# Reading a minibinder's interface with a DUF6471 protein

The starting design is a 78-residue minibinder with four helices, set against a DUF6471 domain-containing protein from Cellvibrionaceae. Every structure and binding outcome here comes from computation, not measurement.

Target: MSERYKDPVMQEVIRRTIRAAMVEENIGYRELSDRLAKAGVQQKESTLRTKISTGIMTSSLFLHLLHATKVRTLDMAALMMKYQNLSDEIMDD

Starting design: SRERVRELAREVLREAGVRPGAIEEAVEAFMEALEERKGMSPEEAAEDFLADVKPDGASPDEIEMVERFLEKLREAAQ

Backbone model:
Amino acid sequence: MSERYKDPVMQEVIRRTIRAAMVEENIGYRELSDRLAKAGVQQKESTLRTKISTGIMTSSLFLHLLHATKVRTLDMAALMMKYQNLSDEIMDD
Amino acid sequence: SRERVRELAREVLREAGVRPGAIEEAVEAFMEALEERKGMSPEEAAEDFLADVKPDGASPDEIEMVERFLEKLREAAQ
């Protein structure tokens, strides 16, 4: 494959997932950066803000973010429903 | 100008697949990254930001996005 796989719809699912987790835990980017740093995951606040606001990040960071925001489980059926709903919305958004 | 830089950020973010509803938040993230680098031109700030992004375990897509932004800023400076 000469081009990298890109999935803007899944990027948005990732963005919403982390943003929702931050709201539930009532934390901002600085606290999130601090929690990651305590776990040995160095992420400066400014680069973390761009990753989360775009949904563009490594899968390893995504998992660390779930842990740092206290997400214990992922409901894959719900995530895939969000994915499908967003796929339908691209025509309207 | 600041408005020109914001428009270039929008272009890059659209190319990266950021949906319309999320564009402005992502633009603000880019602008904040540049503006925290006081005393630099936009292209100098973007180059410095790219240097921060690379060691932060950035994905290839993330690096490409910021490199594309730097490219647009350099072109606009000519």
């Amino acid at each position: 494959m000469s081009e990298r796989y890109k999935d803007p719809v899944m990027q948005e699912v990732i963005r919403r997932t982390i943003r929702a987790a931050m709201v539930e835990e009532n934390i901002g980017y600085r606290e999130l950066s601090d929690r990651l740093a305590k776990a040995g995951v160095q992420q400066k606040e400014s680069t973390l803000r761009t990753k989360i606001s775009t949904g563009i990040m490594t899968s390893s960071l995504f998992l660390h973010l779930l842990h740092a925001t206290k997400v214990r489980t992922l409901d894959m059926a719900a995530l895939m429903m969000k994915y499908q709903n967003l796929s339908d919305e691209i025509m309207d958004d | 100008s600041r408005e020109r830089v914001r428009e270039l950020a929008r272009e890059v973010l659209r190319e990266a697949g950021v949906r319309p509803g999320a564009i402005e938040e992502a633009v603000e993230a880019f602008m904040e990254a540049l503006e925290e680098r006081k005393g630099m031109s936009p292209e100098e700030a973007a180059e410095d930001f790219l240097a921060d992004v690379k060691p932060d375990g950035a994905s290839p897509d993330e690096i490409e996005m910021v490199e594309r932004f730097l490219e647009k800023l350099r072109e606009a400076a000519q």

Binder helices 2, 3 and 4 gather around the target's stretch from K44 to I56, with F30 and F49 resting on target T50. Acidic side chains face a basic rim: binder E25 pairs with target R15 and R19, E32 with R49, D52 with K44, E62 with K51, and D61 and E64 with R4. The binder's first loop lies near target Q11 and E12.

Each design edits the incumbent, the best design so far, and is compared with it. All edits are to the binder.

## The charged rim and the first loop

With E32Q, P60V and D61K, predicted affinity is much lower. The model cannot place this binder reliably. The edits remove the acids that paired with target R49 and R4 and replace the proline resting on R4. Putting lysine near that arginine may be costly, though no edit is tested alone.

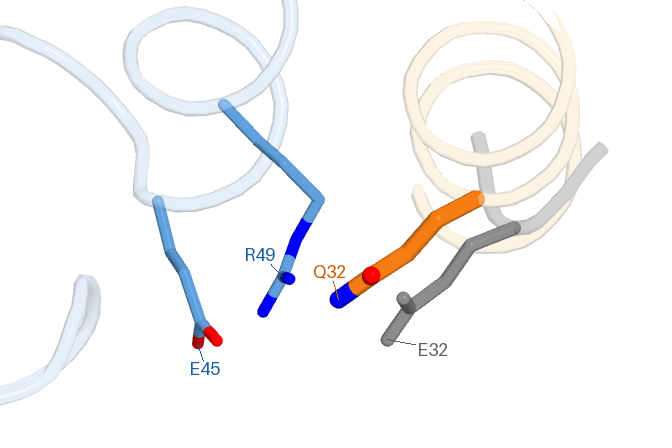
Binder E32Q beside target E45 and R49, with the old side chain gray, the new one orange and target residues blue. The close-ups each come from a single predicted structure, whose polar contacts are dashed; a bond that most other predictions lack is treated as absent in the text.

F30I, E32Q and E62R make the binder far less likely to bind, by the model. Again no dependable complex emerges. Binder F30 had covered target T50, while E62 had paired with target K51, where an arginine could instead be repelled.

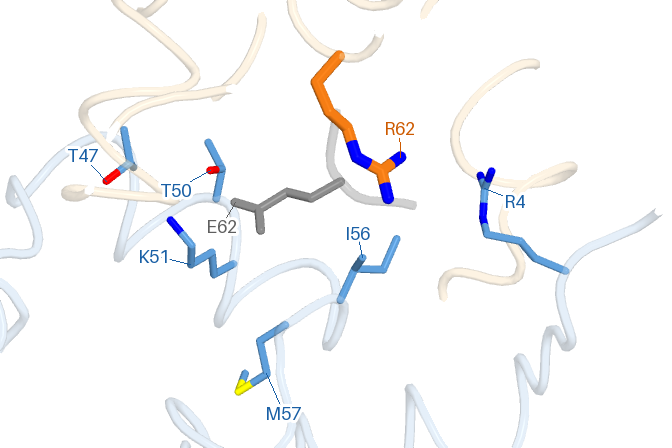
Binder E62R, laid onto the incumbent's pose, near target T50, K51 and I56.

The design with R19Y and F49H is predicted to bind more tightly. In the first loop, binder R19 touched target E12 but sat near the like charge of R16. Tyrosine keeps the E12 contact, packs against target P8, L86 and I90, and hydrogen-bonds to E89. A ring with a polar tip seems well matched to this partly nonpolar patch. On helix 3, H49 still packs on target T47. A few polar contacts disappear elsewhere, but both edits enter the incumbent.

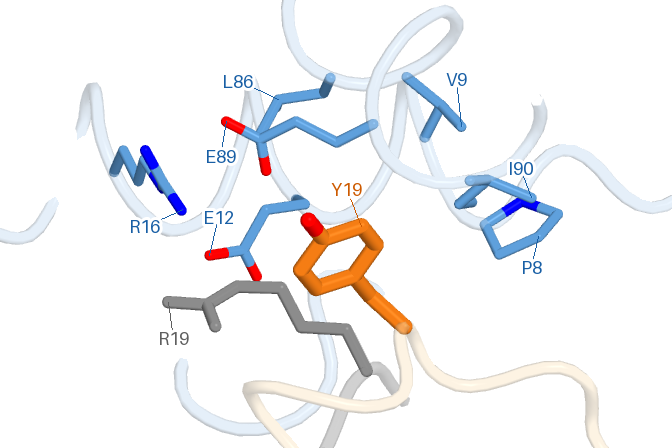
Binder R19Y among target P8, E12, R16, L86, E89 and I90.

## Across from target R49 and K51

Predicted affinity is lower with E32R, E62L and F69W. On helix 2, R32 replaces a salt bridge to target R49 with a like charge. On helix 4, L62 trades the salt bridge to target K51 for packing on K51 and I56, while W69 makes no lasting contact. Repulsion is a plausible cause, though binder V18 and Y19 also lose some packing.

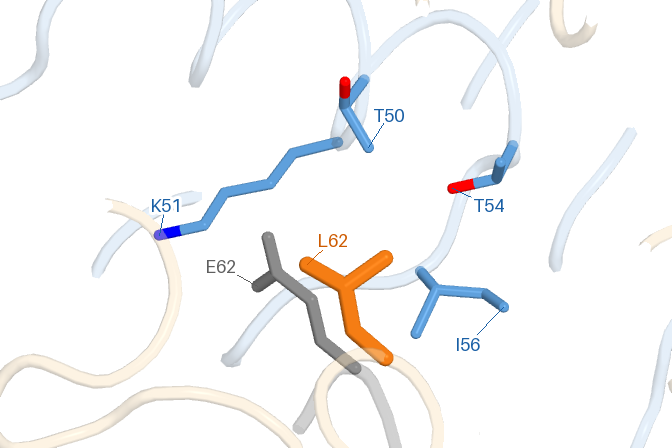
Binder E62L beside target T50, K51, T54 and I56.

E32I, S59A and E62F leave predicted affinity about the same. Binder I32 still packs on target R49, F62 spreads over target T50, K51 and I56, and loop residue A59 meets target M57. Added packing may offset the lost salt bridges, which are evidently not indispensable. The incumbent stays.

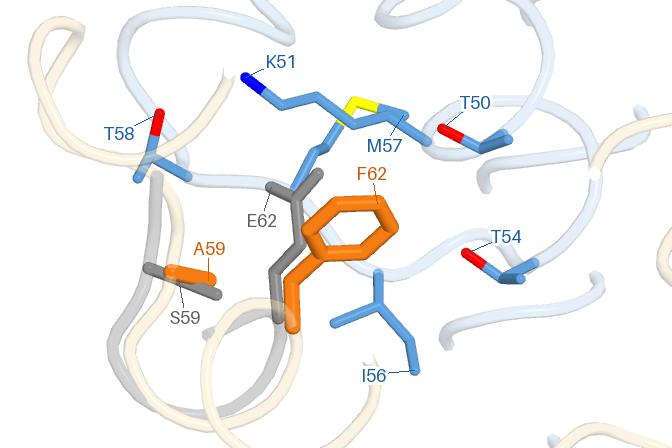
Binder E62F and S59A near target T50, K51, I56 and M57.

A binder carrying V18M, E32G and D56N is predicted to bind more weakly. M18 keeps valine's contact with target T54, and N56 keeps the backbone hydrogen bond to target Q43. G32, however, has no side chain to reach target R49, and glycine can loosen a helix. Binder H49 also comes away from target T47, so the cost may be shared.

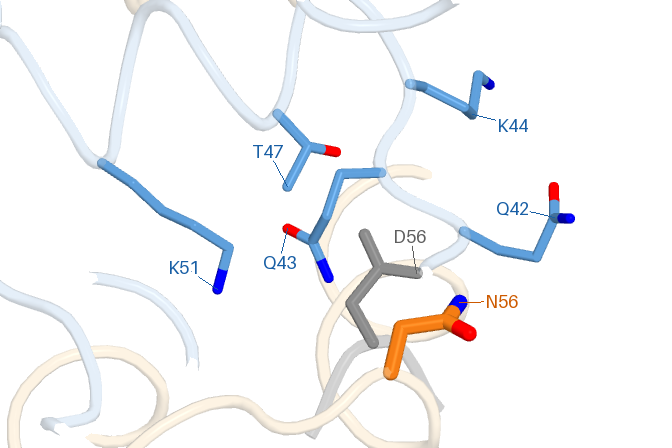
Binder D56N beside target Q43, K44, T47 and K51.

## Helix 2 and the loop before it

By the model, L13F, G17A and A22L make binding much less likely. The placement is too uncertain to show new contacts. Previously, binder L13 grazed target T54, the G17 backbone bonded to target Q11, and A22 fitted against target R15. All the replacements are larger, so crowding is one possibility.

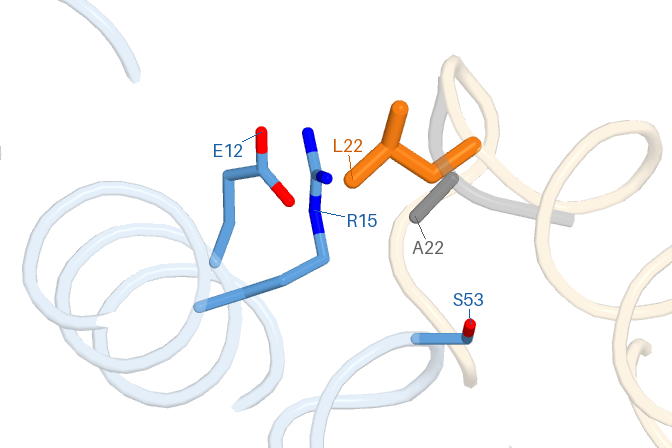
Binder A22L beside target E12, R15 and S53.

E25Y, E36R and P60A give a lower predicted affinity. Binder Y25 packs on target R15 but cannot reproduce glutamate's salt bridges to R15 and R19. Binder R36 gives up a hydrogen bond to target S46, pairing with E45 while approaching the positive R49. A60 still touches target R4, so the less complementary charges on helix 2 are the likelier explanation.

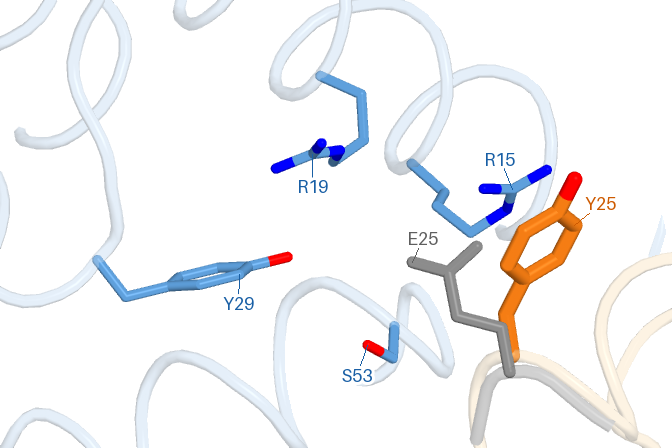
Binder E25Y near target R15, R19, Y29 and S53.

Predicted affinity is higher with L13T, G17D and V53L. Binder T13 has no persistent target contact, D17 loses glycine's backbone bond and only brushes target K6, P8 and Q11, and L53 packs on target T47 as valine did. Binder A26 newly reaches target T54. These modest changes do not clearly explain the gain. All three edits are carried forward.

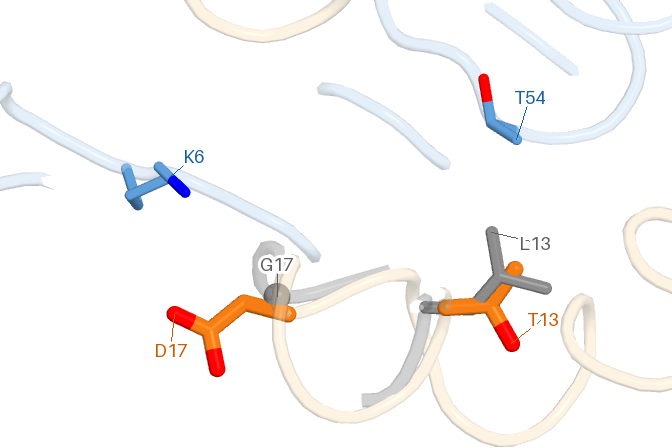
Binder G17D and L13T with target K6 and T54.

With V18R, Y19V and F30L, the binder is predicted to bind far more weakly. No reliable arrangement is found. Arginine puts a charge where binder V18 packed on target T54, and valine probably cannot span the patch that Y19 covered. Shrinking F30, over target T50, cannot be judged separately.

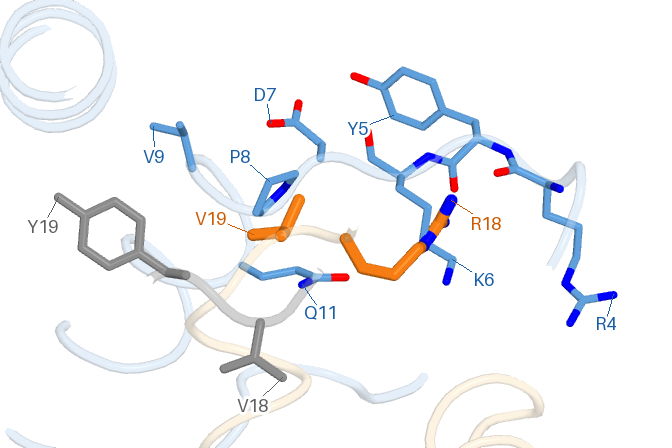
Binder Y19V and V18R, laid onto the incumbent's pose, near target K6, P8, V9 and Q11.

Y19M, E36R and R68A make a design that is less likely to bind, by the model. Binder M19 keeps target P8, E12 and I90 but loses L86 and the hydrogen bond to E89, suggesting that methionine only partly replaces tyrosine. Binder R36 again swaps target S46 for E45, with the like charges of target R30 and R49 nearby. Position 68 makes no regular contact either way.

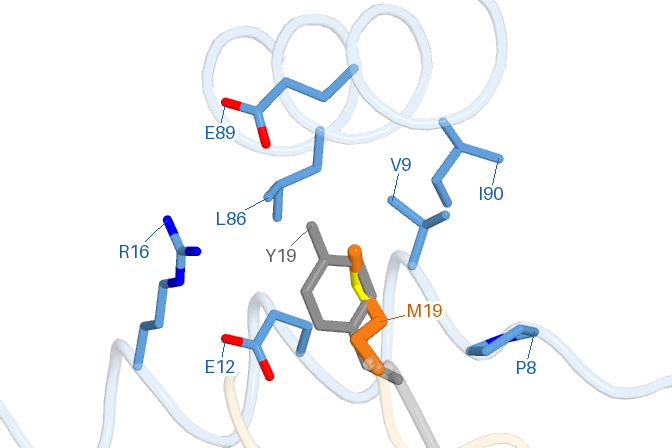
Binder Y19M among target P8, E12, L86, E89 and I90.

For D17L, L53E and R68W, predicted affinity is much lower. Binder L17 packs on target K6, and W68 just grazes target S2. Binder E53 gains a salt bridge to target K51 but abandons leucine's packing on T47, while binder H49 loses its T47 packing and T50 hydrogen bond. The new charge may unsettle helix 3 at the center of the interface.

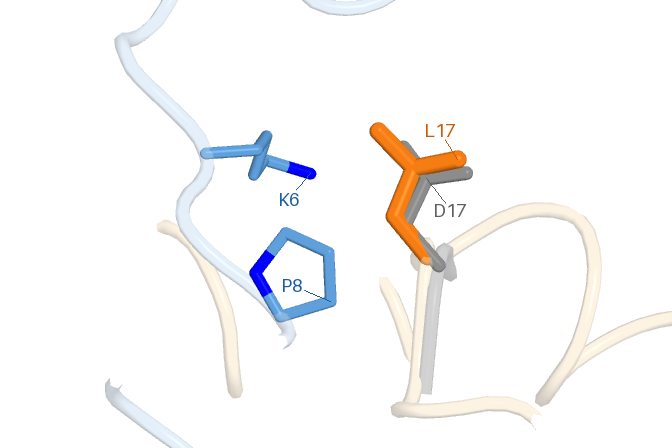
Binder D17L beside target K6 and P8.

## The loops and the central threonines

S59T and E62Q are predicted to bind about as tightly as the incumbent. Binder T59 packs on target M57 and T58. Q62 exchanges the salt bridge to target K51 for packing on T50 and I56 and a hydrogen bond to T54. Binder Y19, A26 and A29 each lose some packing, perhaps cancelling these gains. Neither edit is kept.

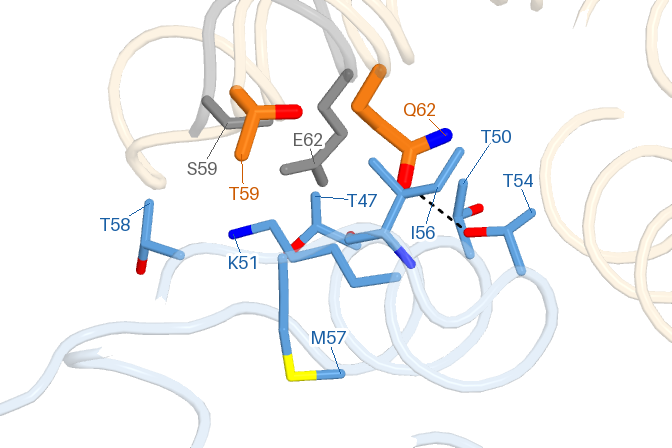
Binder E62Q and S59T near target T50, K51, T54, I56, M57 and T58.

Binding is far less likely, by the model, with Y19E and A33I. The binder has no convincing placement. E19 removes the ring and could bring negative charge close to target E12 and E89. Isoleucine may also be too bulky where binder A33 skimmed target S46 and T50.

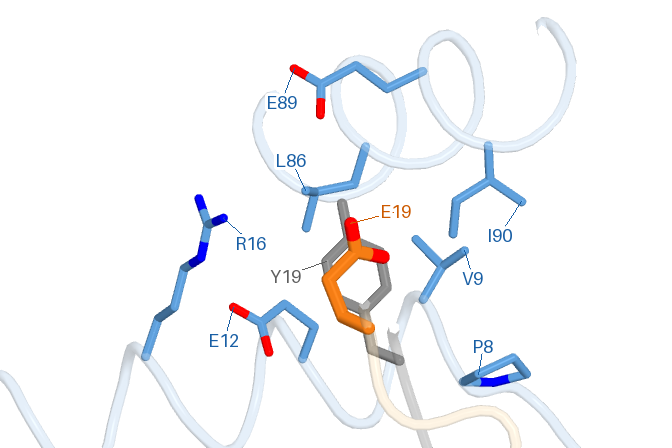
Binder Y19E among target P8, E12, L86, E89 and I90.

E15L, D17E and A58L yield a much lower predicted affinity. Binder L15 grazes target K6, E17 packs on it, and L58 loses alanine's faint contacts with target K51 and T58. The whole binder shifts, breaking Y19's hydrogen bond to target E89 and the packing of A26 and A29 on target T54 and T50. Which edit moves it is unclear.

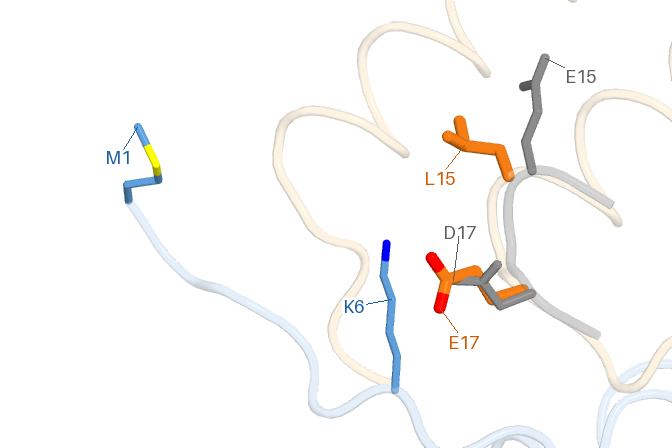
Binder D17E and E15L near target M1 and K6.

The combination of D17E, Y19D and F30N is predicted to bind far more weakly. Its position on the target is unresolved. Besides lengthening the acid near target K6, it replaces the rings over target P8 and T50 with short polar groups. Aspartate at binder position 19 may suffer the same repulsion as glutamate.

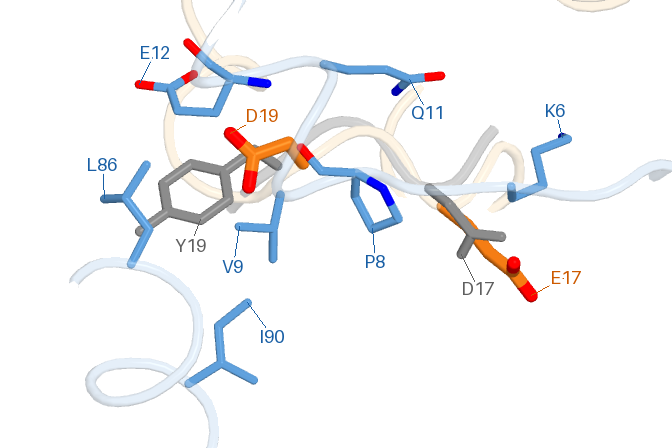
Binder Y19D and D17E, laid onto the incumbent's pose, near target K6, P8, E12, L86 and I90.

With F30L, D52Q and E62L, predicted affinity is higher. Binder L30 only grazes target T50, but L62 now covers target T50, K51, T54 and I56. Binder Q52 exchanges its salt bridge to target K44 for packing on K44 and T47, and D17 gains a salt bridge to target K6. Broader packing may outweigh the lost charge pairs. F30L and E62L each appeared in a design predicted to be weaker, so accompanying edits evidently matter. All three join the incumbent.

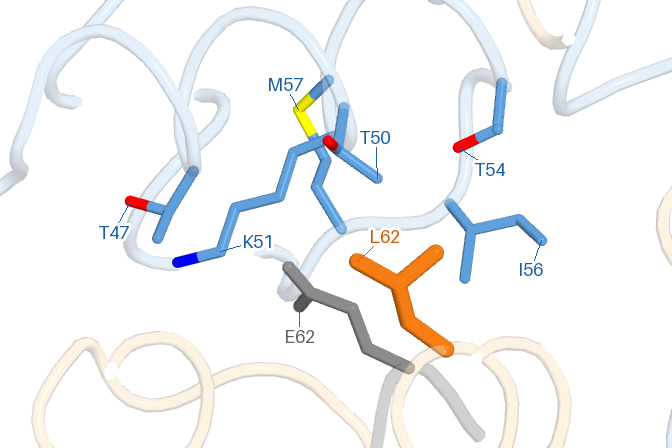
Binder E62L among target T47, T50, K51, T54 and I56.

## The interface as a whole

That design is the best overall, with a confidently modelled interface and much higher predicted affinity than the start. It carries L13T, G17D, R19Y, F30L, F49H, D52Q, V53L and E62L.

Final design: SRERVRELAREVTREADVYPGAIEEAVEALMEALEERKGMSPEEAAEDHLAQLKPDGASPDLIEMVERFLEKLREAAQ

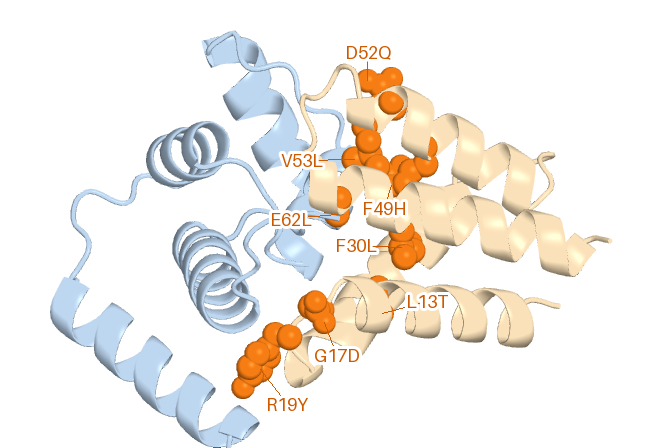
The final complex, with the target pale blue, the binder pale orange and side chains that differ from the start as orange spheres.

Because edits always came in groups, preferences at single positions remain inferences. The predictions favor tyrosine at binder position 19, spanning target P8, L86 and I90 and bonding to E89. Around target T47, T50 and T54, they favor uncharged side chains: nonpolar V18, L53 and L62 and small A26, alongside polar H49 and Q52. Position 62 also accommodates phenylalanine or glutamine.

At the rim, they favor acids: binder D17 toward target K6, E25 toward R15 and R19, E36 toward S46, and D61 and E64 toward R4. Binder D56 bonds to target Q43, K44 and T47. Position 32 suits glutamate or isoleucine against target R49.

The predictions argue against positive charges facing that basic rim, small or acidic residues at binder position 19, charge at 53, and extra bulk at 17, 22 or 33.